User: The target is the ribonuclease VapC from Comamonadaceae, possibly a single domain of it.

Target sequence: MILLPDSSVWIDASRGATTSATRFMADRDEQEEIATTGIIFQEVLQGIRHEAQYEVMRERMWCTLILEPRELSTYEIAAQLHRRARQKGLTIRSANDCLIAAIALEHGALLVHNDRDFLALAEIEPALLVYPGRAH

The starting minibinder, 72 residues long: LNEELLTPEEREVLAKVKRRVLRRHWRTVIDGGEERGPLSDEWLNAAWAEFERQYVIEVEADIARFRRRKGQ

In silico complex, binder last:
């Protein structure tokens, strides 16, 4: 299984903050791959003020599996997710969330998050794997 | 270990070791925060230094083992 922690999960994990997402990541089998995307990489690093912390996080994320959009069609999937959410009256607050979701979909990655927008996207697109998931 | 001299297969060995040891580091930091509360910069720096030390040791071991199998 490929695990894709979103930006907040990376930040929380880096300081040892315990959430359901960070505990989930810590409890995973060591053979499961941790991944990132360029979008998440940028979002995490741009928020770090201390140079030493910046360098450590950069090295940490540079070590992971890098998931890239395969083609222009990845961006079209992201656009369709955004449109489908709007049609159901759901506001996705970050433009990047739809693209992150589209990348997770095409790579079969489990998106590990602390963001209600990803729950909403998983309801719209059941093939999107998220943790935490919907309540049963 | 000189990464310029590695084959593509050997680079894949490095990548796998790095991801494995990073997973272990992630667990160490989360367990530490759960047990100790907010972690100091000094604690976090020490945990990262241990990650780097483990990475070097495990890379060297795994590359040596990979080369022995390919040398048969």
């Amino acid at each position: 299984m490929i695990l894709l922690p979103d930006s907040s999960v990376w930040i929380d994990a880096s300081r040892g903050a315990t959430t359901s997402a960070t505990r989930f990541m810590a409890d995973r089998d060591e053979q499961e791959e941790i991944a990132t995307t360029g979008i998440i990489f940028q979002e995490v690093l741009q928020g770090i003020r201390h140079e030493a912390q910046y360098e450590v996080m950069r090295e940490r994320m540079w070590c992971t599996l890098i998931l890239e959009p395969r083609e222009l069609s990845t961006y079209e999937i992201a656009a369709q997710l955004h449109r489908r959410a709007r049609q159901k009256g759901l506001t996705i607050r970050s433009a990047n969330d739809c693209l992150i979701a589209a990348i997770a979909l095409e790579h079969g990655a489990l998106l590990v998050h602390n963001d209600r927008d990803f729950l909403a996207l998983a309801e719209i697109e059941p093939a999107l794997l998220v943790y935490p998931g919907r309540a049963h | 270990l000189n990464e310029e001299l590695l084959t593509p297969e050997e680079r894949e060995v490095l990548a796998k070791v790095k991801r494995r040891v990073l997973r272990r580091h992630w667990r160490t930091v989360i367990d530490g925060g759960e047990e100790r509360g907010p972690l100091s910069d000094e604690w976090l720096n020490a945990a990262w230094a241990e990650f780097e030390r483990q990475y070097v040791i495990e890379v060297e071991a795994d590359i040596a083992r990979f080369r022995r199998r390919k040398g048969q």

What site does it occupy?

Expert: All structures and binding effects here are computed, not measured. The site has a hydrophobic patch, including target P5, V9, W10, A13, M25 and I34, bordered by acidic E30, E32 and E33, basic R23, and a helix bearing E59, R60 and C63. The binder's first helix lies across it, with W26 and I30 against the patch, while W48 on the second helix rests on target V56, E59 and R60. Each candidate is compared with the parent, meaning the best design so far.

User: What does K18I do in the binder?

Expert: Predicted binding is greatly reduced. K18, on the first helix, lies against target C63, and with isoleucine no reliable complex is modelled. A stiff, branched side chain may fit poorly where the flexible lysine sits.

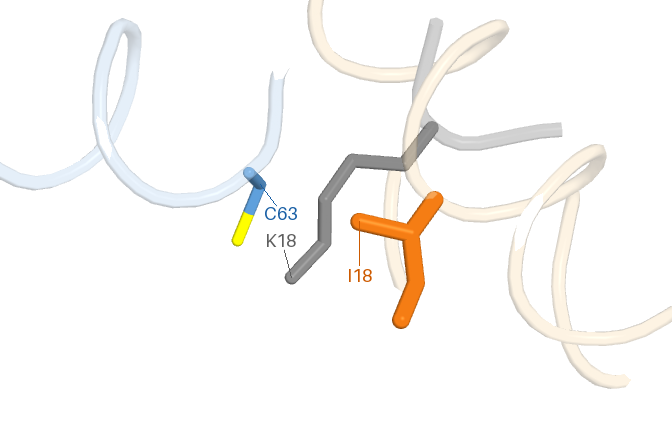
K18I beside target C63, with the old side chain gray, the new one orange and target residues blue. Dashes in these pictures mark polar contacts in a single prediction; some don't hold up in repeat predictions, and the text doesn't count them.

User: And F51Y, on the second helix?

Expert: Predicted binding is essentially unchanged. Either ring only grazes target C63, so the added hydroxyl seems to find nothing useful. The parent keeps F51.

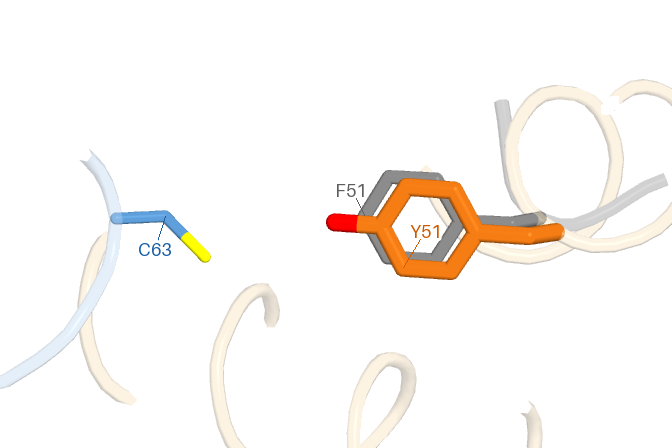
F51Y near target C63.

User: What about K18A?

Expert: It is computed to be highly unfavorable, and the binder has no dependable placement. Since both alanine and isoleucine fail here, the length of lysine's side chain against target C63, or its charge, probably matters.

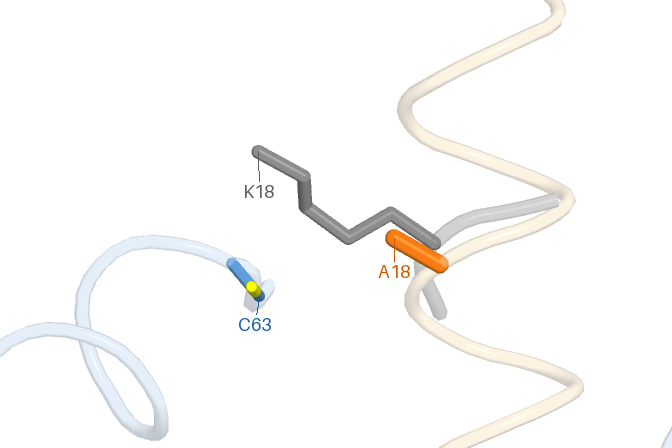
K18A laid onto the parent's pose, with target C63.

User: How does binder R23Q fare?

Expert: Expected affinity stays about level. The arginine, midway along the first helix, hydrogen-bonds to the backbone of target R28 and D29 and lies against E30, E32 and I34. Glutamine bonds to the backbone of target M25, A26 and R28 and still meets I34, while binder W26 loses target V9. This looks like an even trade, and the parent stands.

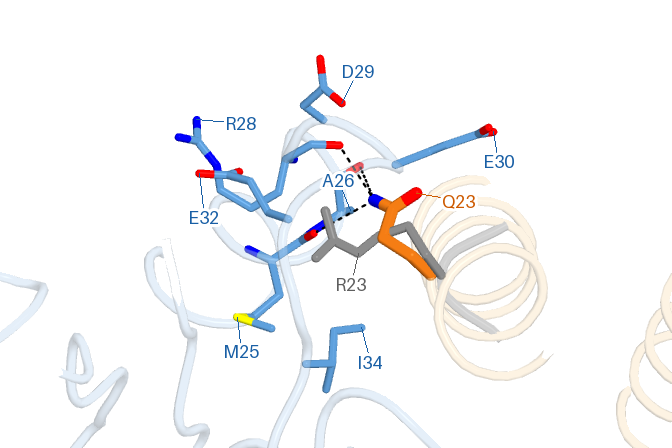
R23Q among target M25, A26, R28, D29 and I34.

User: And R23L at the same position?

Expert: Predicted binding is greatly improved, making this candidate the parent. Leucine gives up the backbone hydrogen bonds but stays against target E30 and I34. Nearby, binder L22 gains target W10, and binder R19 shifts its packing from target E33 to I34. A compact nonpolar side chain may suit the edge of the hydrophobic patch because, unlike arginine or glutamine, it has no polar group to strip of water.

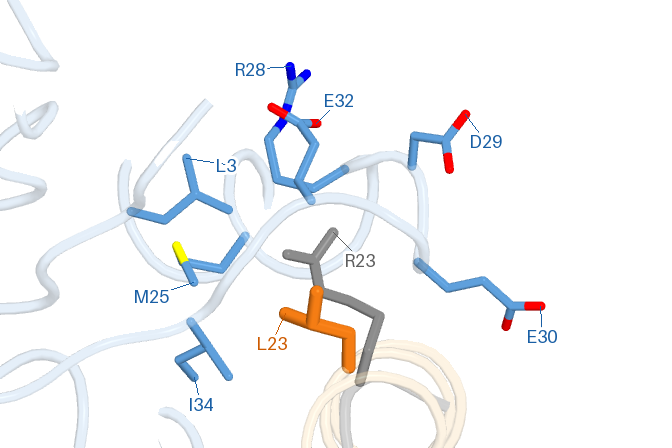
R23L with target L3, M25, R28, E30, E32 and I34.

User: What happens with K16V?

Expert: It is expected to reduce affinity sharply. K16, on the first helix, only brushes target E33; valine makes no lasting contact, and binder R19 loses target I34 and L65. Valine's low helix propensity, or the loss of positive charge near an acidic surface, could unsettle this stretch.

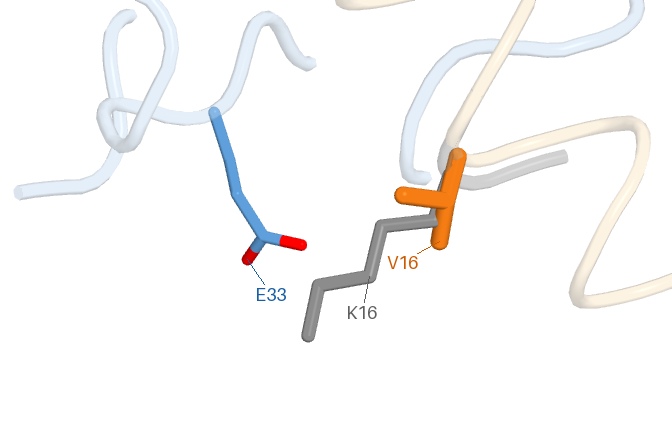
K16V near target E33.

User: What about the charge reversal R65E?

Expert: It is computed to be roughly neutral and is not kept. Neither residue at this second-helix position holds a target contact. Elsewhere, binder E34 gains a hydrogen bond to target T18, while binder L22 loses target W10 and binder R27 loses its bond to the target R28 backbone. These changes may offset one another.

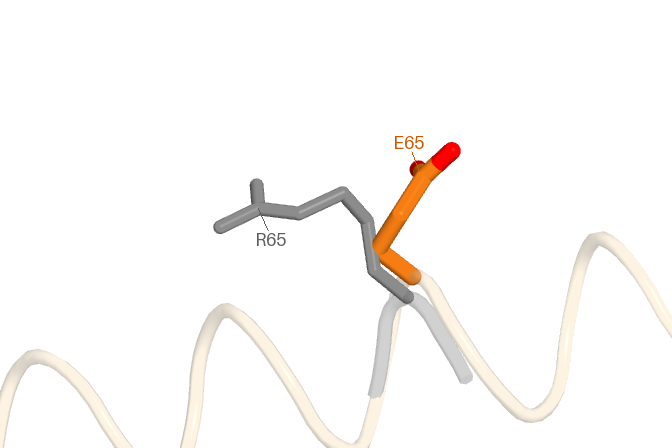
R65E, with no target residue close enough to draw.

User: And Y55V?

Expert: Predicted binding is improved, and Y55V joins R23L in the parent. Neither tyrosine nor valine steadily touches the target from this spot on the second helix. Binder E34 gains a hydrogen bond to target T18, but that also appears with R65E without a net benefit, so the contacts do not fully explain the gain.

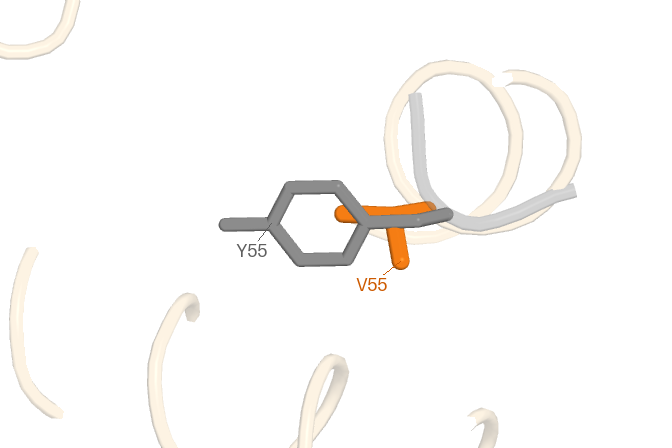
Y55V, with no target residue close enough to draw.

User: How does E34Y compare?

Expert: This substitution is computed to be strongly unfavorable. E34, at the end of the first helix, hydrogen-bonds to target T18 and forms a salt bridge with target R23. Tyrosine keeps neither, and the binder shifts. Its I30 loses target G16, T22 and A26, although its L23 and V29 pick up target E32 and R60, respectively. The bulky ring may be hard to accommodate at this polar edge.

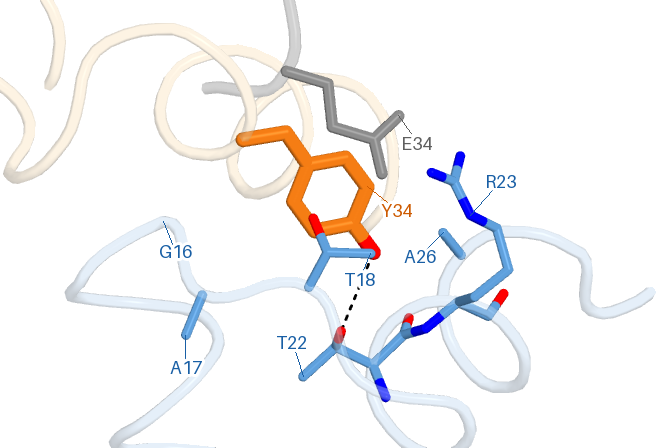
E34Y with the old binder laid onto the new pose, showing target G16, T18, T22, R23 and A26.

User: What does L22Q do?

Expert: Predicted binding is severely reduced. In the parent, L22 on the first helix nestles among target I34, R60 and C63; with glutamine, no convincing bound arrangement emerges. The likely cost is placing a polar amide where leucine supplies nonpolar packing.

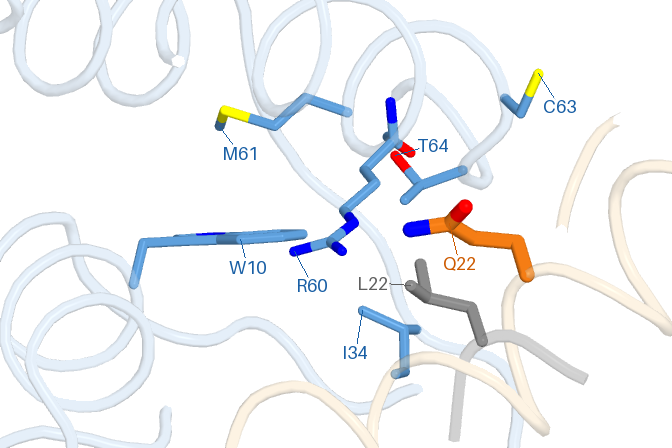
L22Q among target W10, I34, R60 and C63.

User: What about the pair E52H+V59G?

Expert: Together they are expected to enhance affinity, and both enter the parent. On the second helix, E52 sits near the like charge of target E59, whereas histidine hydrogen-bonds to that residue. Binder position 59 has no lasting contact as valine or glycine. Binder R27 also gains a salt bridge to target D27, and binder R19 and F51 gain packing against target E33 and C63, respectively. Relief of charge repulsion is plausible, but neither substitution is tested alone.

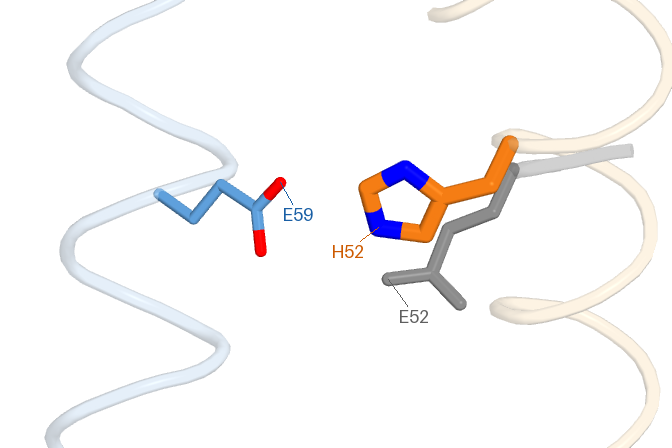
E52H beside target E59.

User: And I30G+F51I?

Expert: The pair is computed to be very unfavorable. In the parent, I30 covers target A13, G16, T22 and A26, and F51 leans on target C63; the candidate cannot be placed with confidence. Glycine removes a side chain and tends to loosen helices, while isoleucine lacks the ring's reach. Either or both could be responsible.

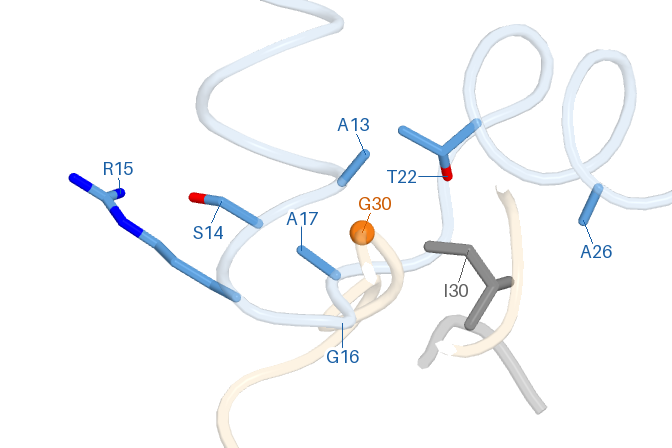
I30G laid onto the parent's pose, with target A13, G16, T22 and A26.

User: How does E34R fare?

Expert: Predicted binding is about the same, so E34 stays. Arginine only skims target G16 and T18, giving up the hydrogen bond to T18 and the salt bridge with target R23. Binder R27 also loses its bridge to target D27, and binder I30 loses target G16. The glutamate's bonds thus seem dispensable, suggesting that the trouble with E34Y lies in the ring or the accompanying shift.

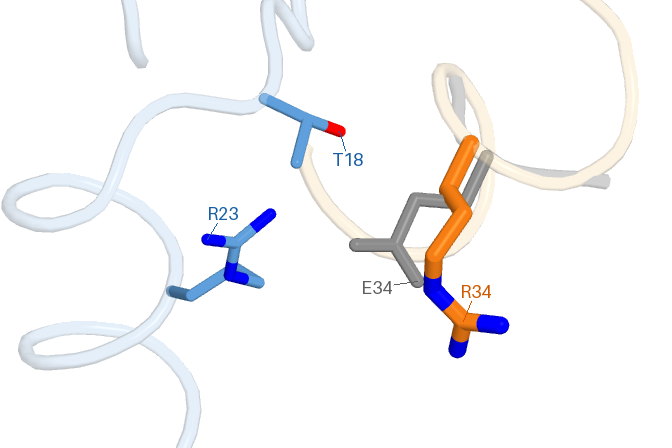
E34R near target T18 and R23.

User: What about R24W?

Expert: A large reduction in affinity is expected. R24, on the first helix, lies against target E30 and forms a salt bridge with it, and tryptophan leaves no trustworthy model of the complex. This acidic loop probably prefers a flexible, positive partner to a large neutral ring.

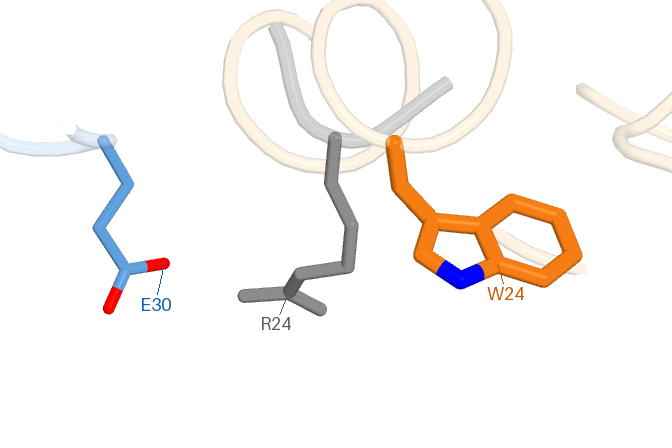
R24W beside target E30.

User: And W26L?

Expert: Predicted binding is effectively unchanged, and the parent keeps W26. The tryptophan spans target P5, V9, W10, A13, M25 and I34, while leucine makes only glancing contact with W10, A13 and I34. The binder also loses its salt bridge to target D27, packing against G16 and hydrogen bond to T18. The contacts do not explain why so much loss is tolerated.

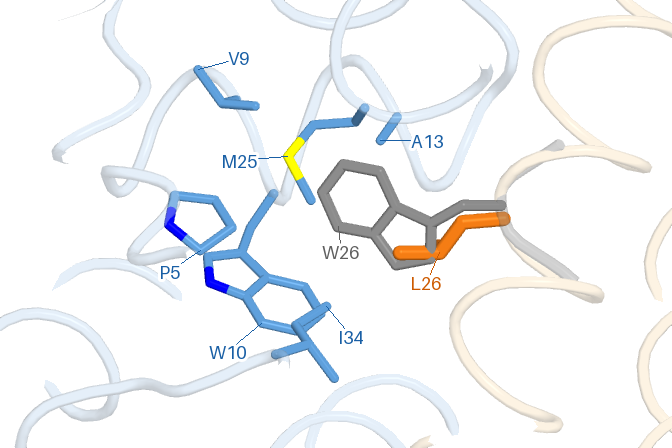
W26L with target P5, V9, W10, A13, M25 and I34.

User: What does L23N+I30L do?

Expert: It is expected to reduce affinity greatly, with no well-defined complex. In the parent, L23 meets target E30, E32 and I34, and I30 meets target A13, G16, T22 and A26. Asparagine is polar and a poorer helix former, while leucine branches differently from isoleucine. Both might disturb the fit, but their effects cannot be separated.

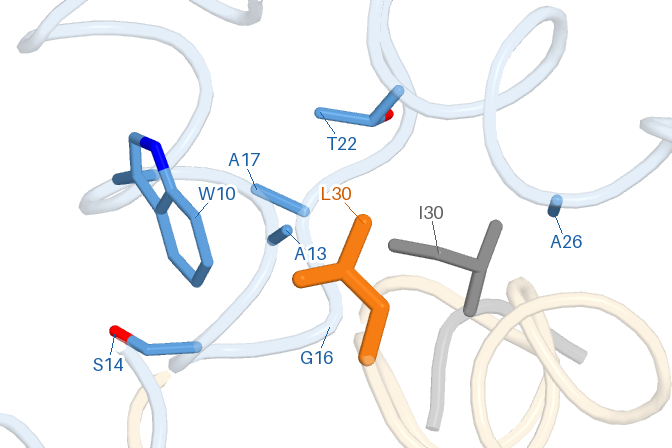
I30L laid onto the parent's pose, with target A13, G16, T22 and A26.

User: And A15L?

Expert: The substitution is computed to make little difference and is not kept. On the first helix, leucine rests against target C63, which alanine hardly reaches. However, binder F51 loses C63 and binder R19 loses packing against target E33, so the added bulk may merely exchange one contact for others.

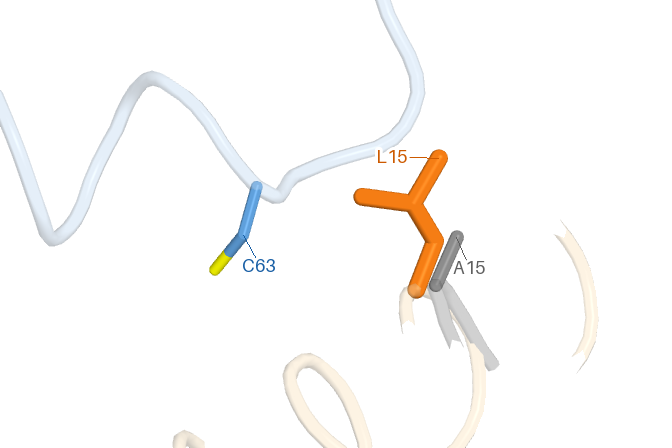
A15L beside target C63.

User: Which design is best overall?

Expert: The one carrying R23L+E52H+Y55V+V59G, whose predicted binding is greatly improved over the start and whose interface is modelled with confidence.

Its sequence: LNEELLTPEEREVLAKVKRRVLLRHWRTVIDGGEERGPLSDEWLNAAWAEFHRQVVIEGEADIARFRRRKGQ

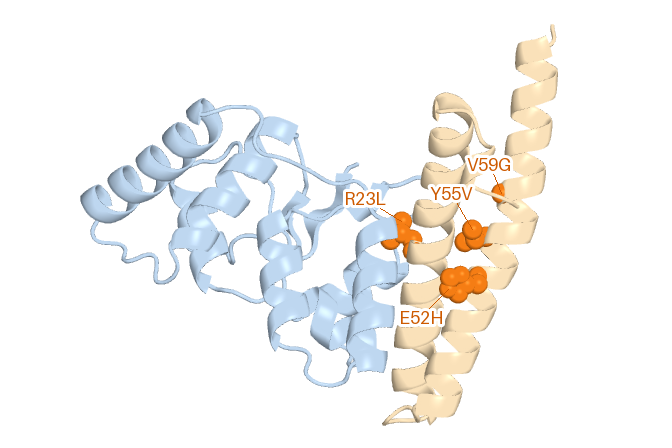
The whole final complex, with the target pale blue, the binder pale orange and the side chains that differ from the start as orange spheres.

User: What does this target want from a binder?

Expert: The predictions favor a helix that lays nonpolar side chains along the hydrophobic patch: leucines at binder positions 22 and 23 against target I34, and probably isoleucine at 30, though that is changed only in pairs. Binder W26 covers much of the patch, yet leucine is tolerated there.

Around that core, they favor long, positive side chains, with binder K16 near target E33, K18 against target C63, and R24 paired with target E30. Binder R19, R27, D31 and W48 also make contacts but are never varied. On the second helix, the favored residues are V55 and the combination of H52, facing target E59, with G59.

They disfavor a polar amide at binder position 22, valine at 16, alanine or isoleucine at 18, tryptophan at 24, and tyrosine at 34, where a flexible side chain of either charge is accepted.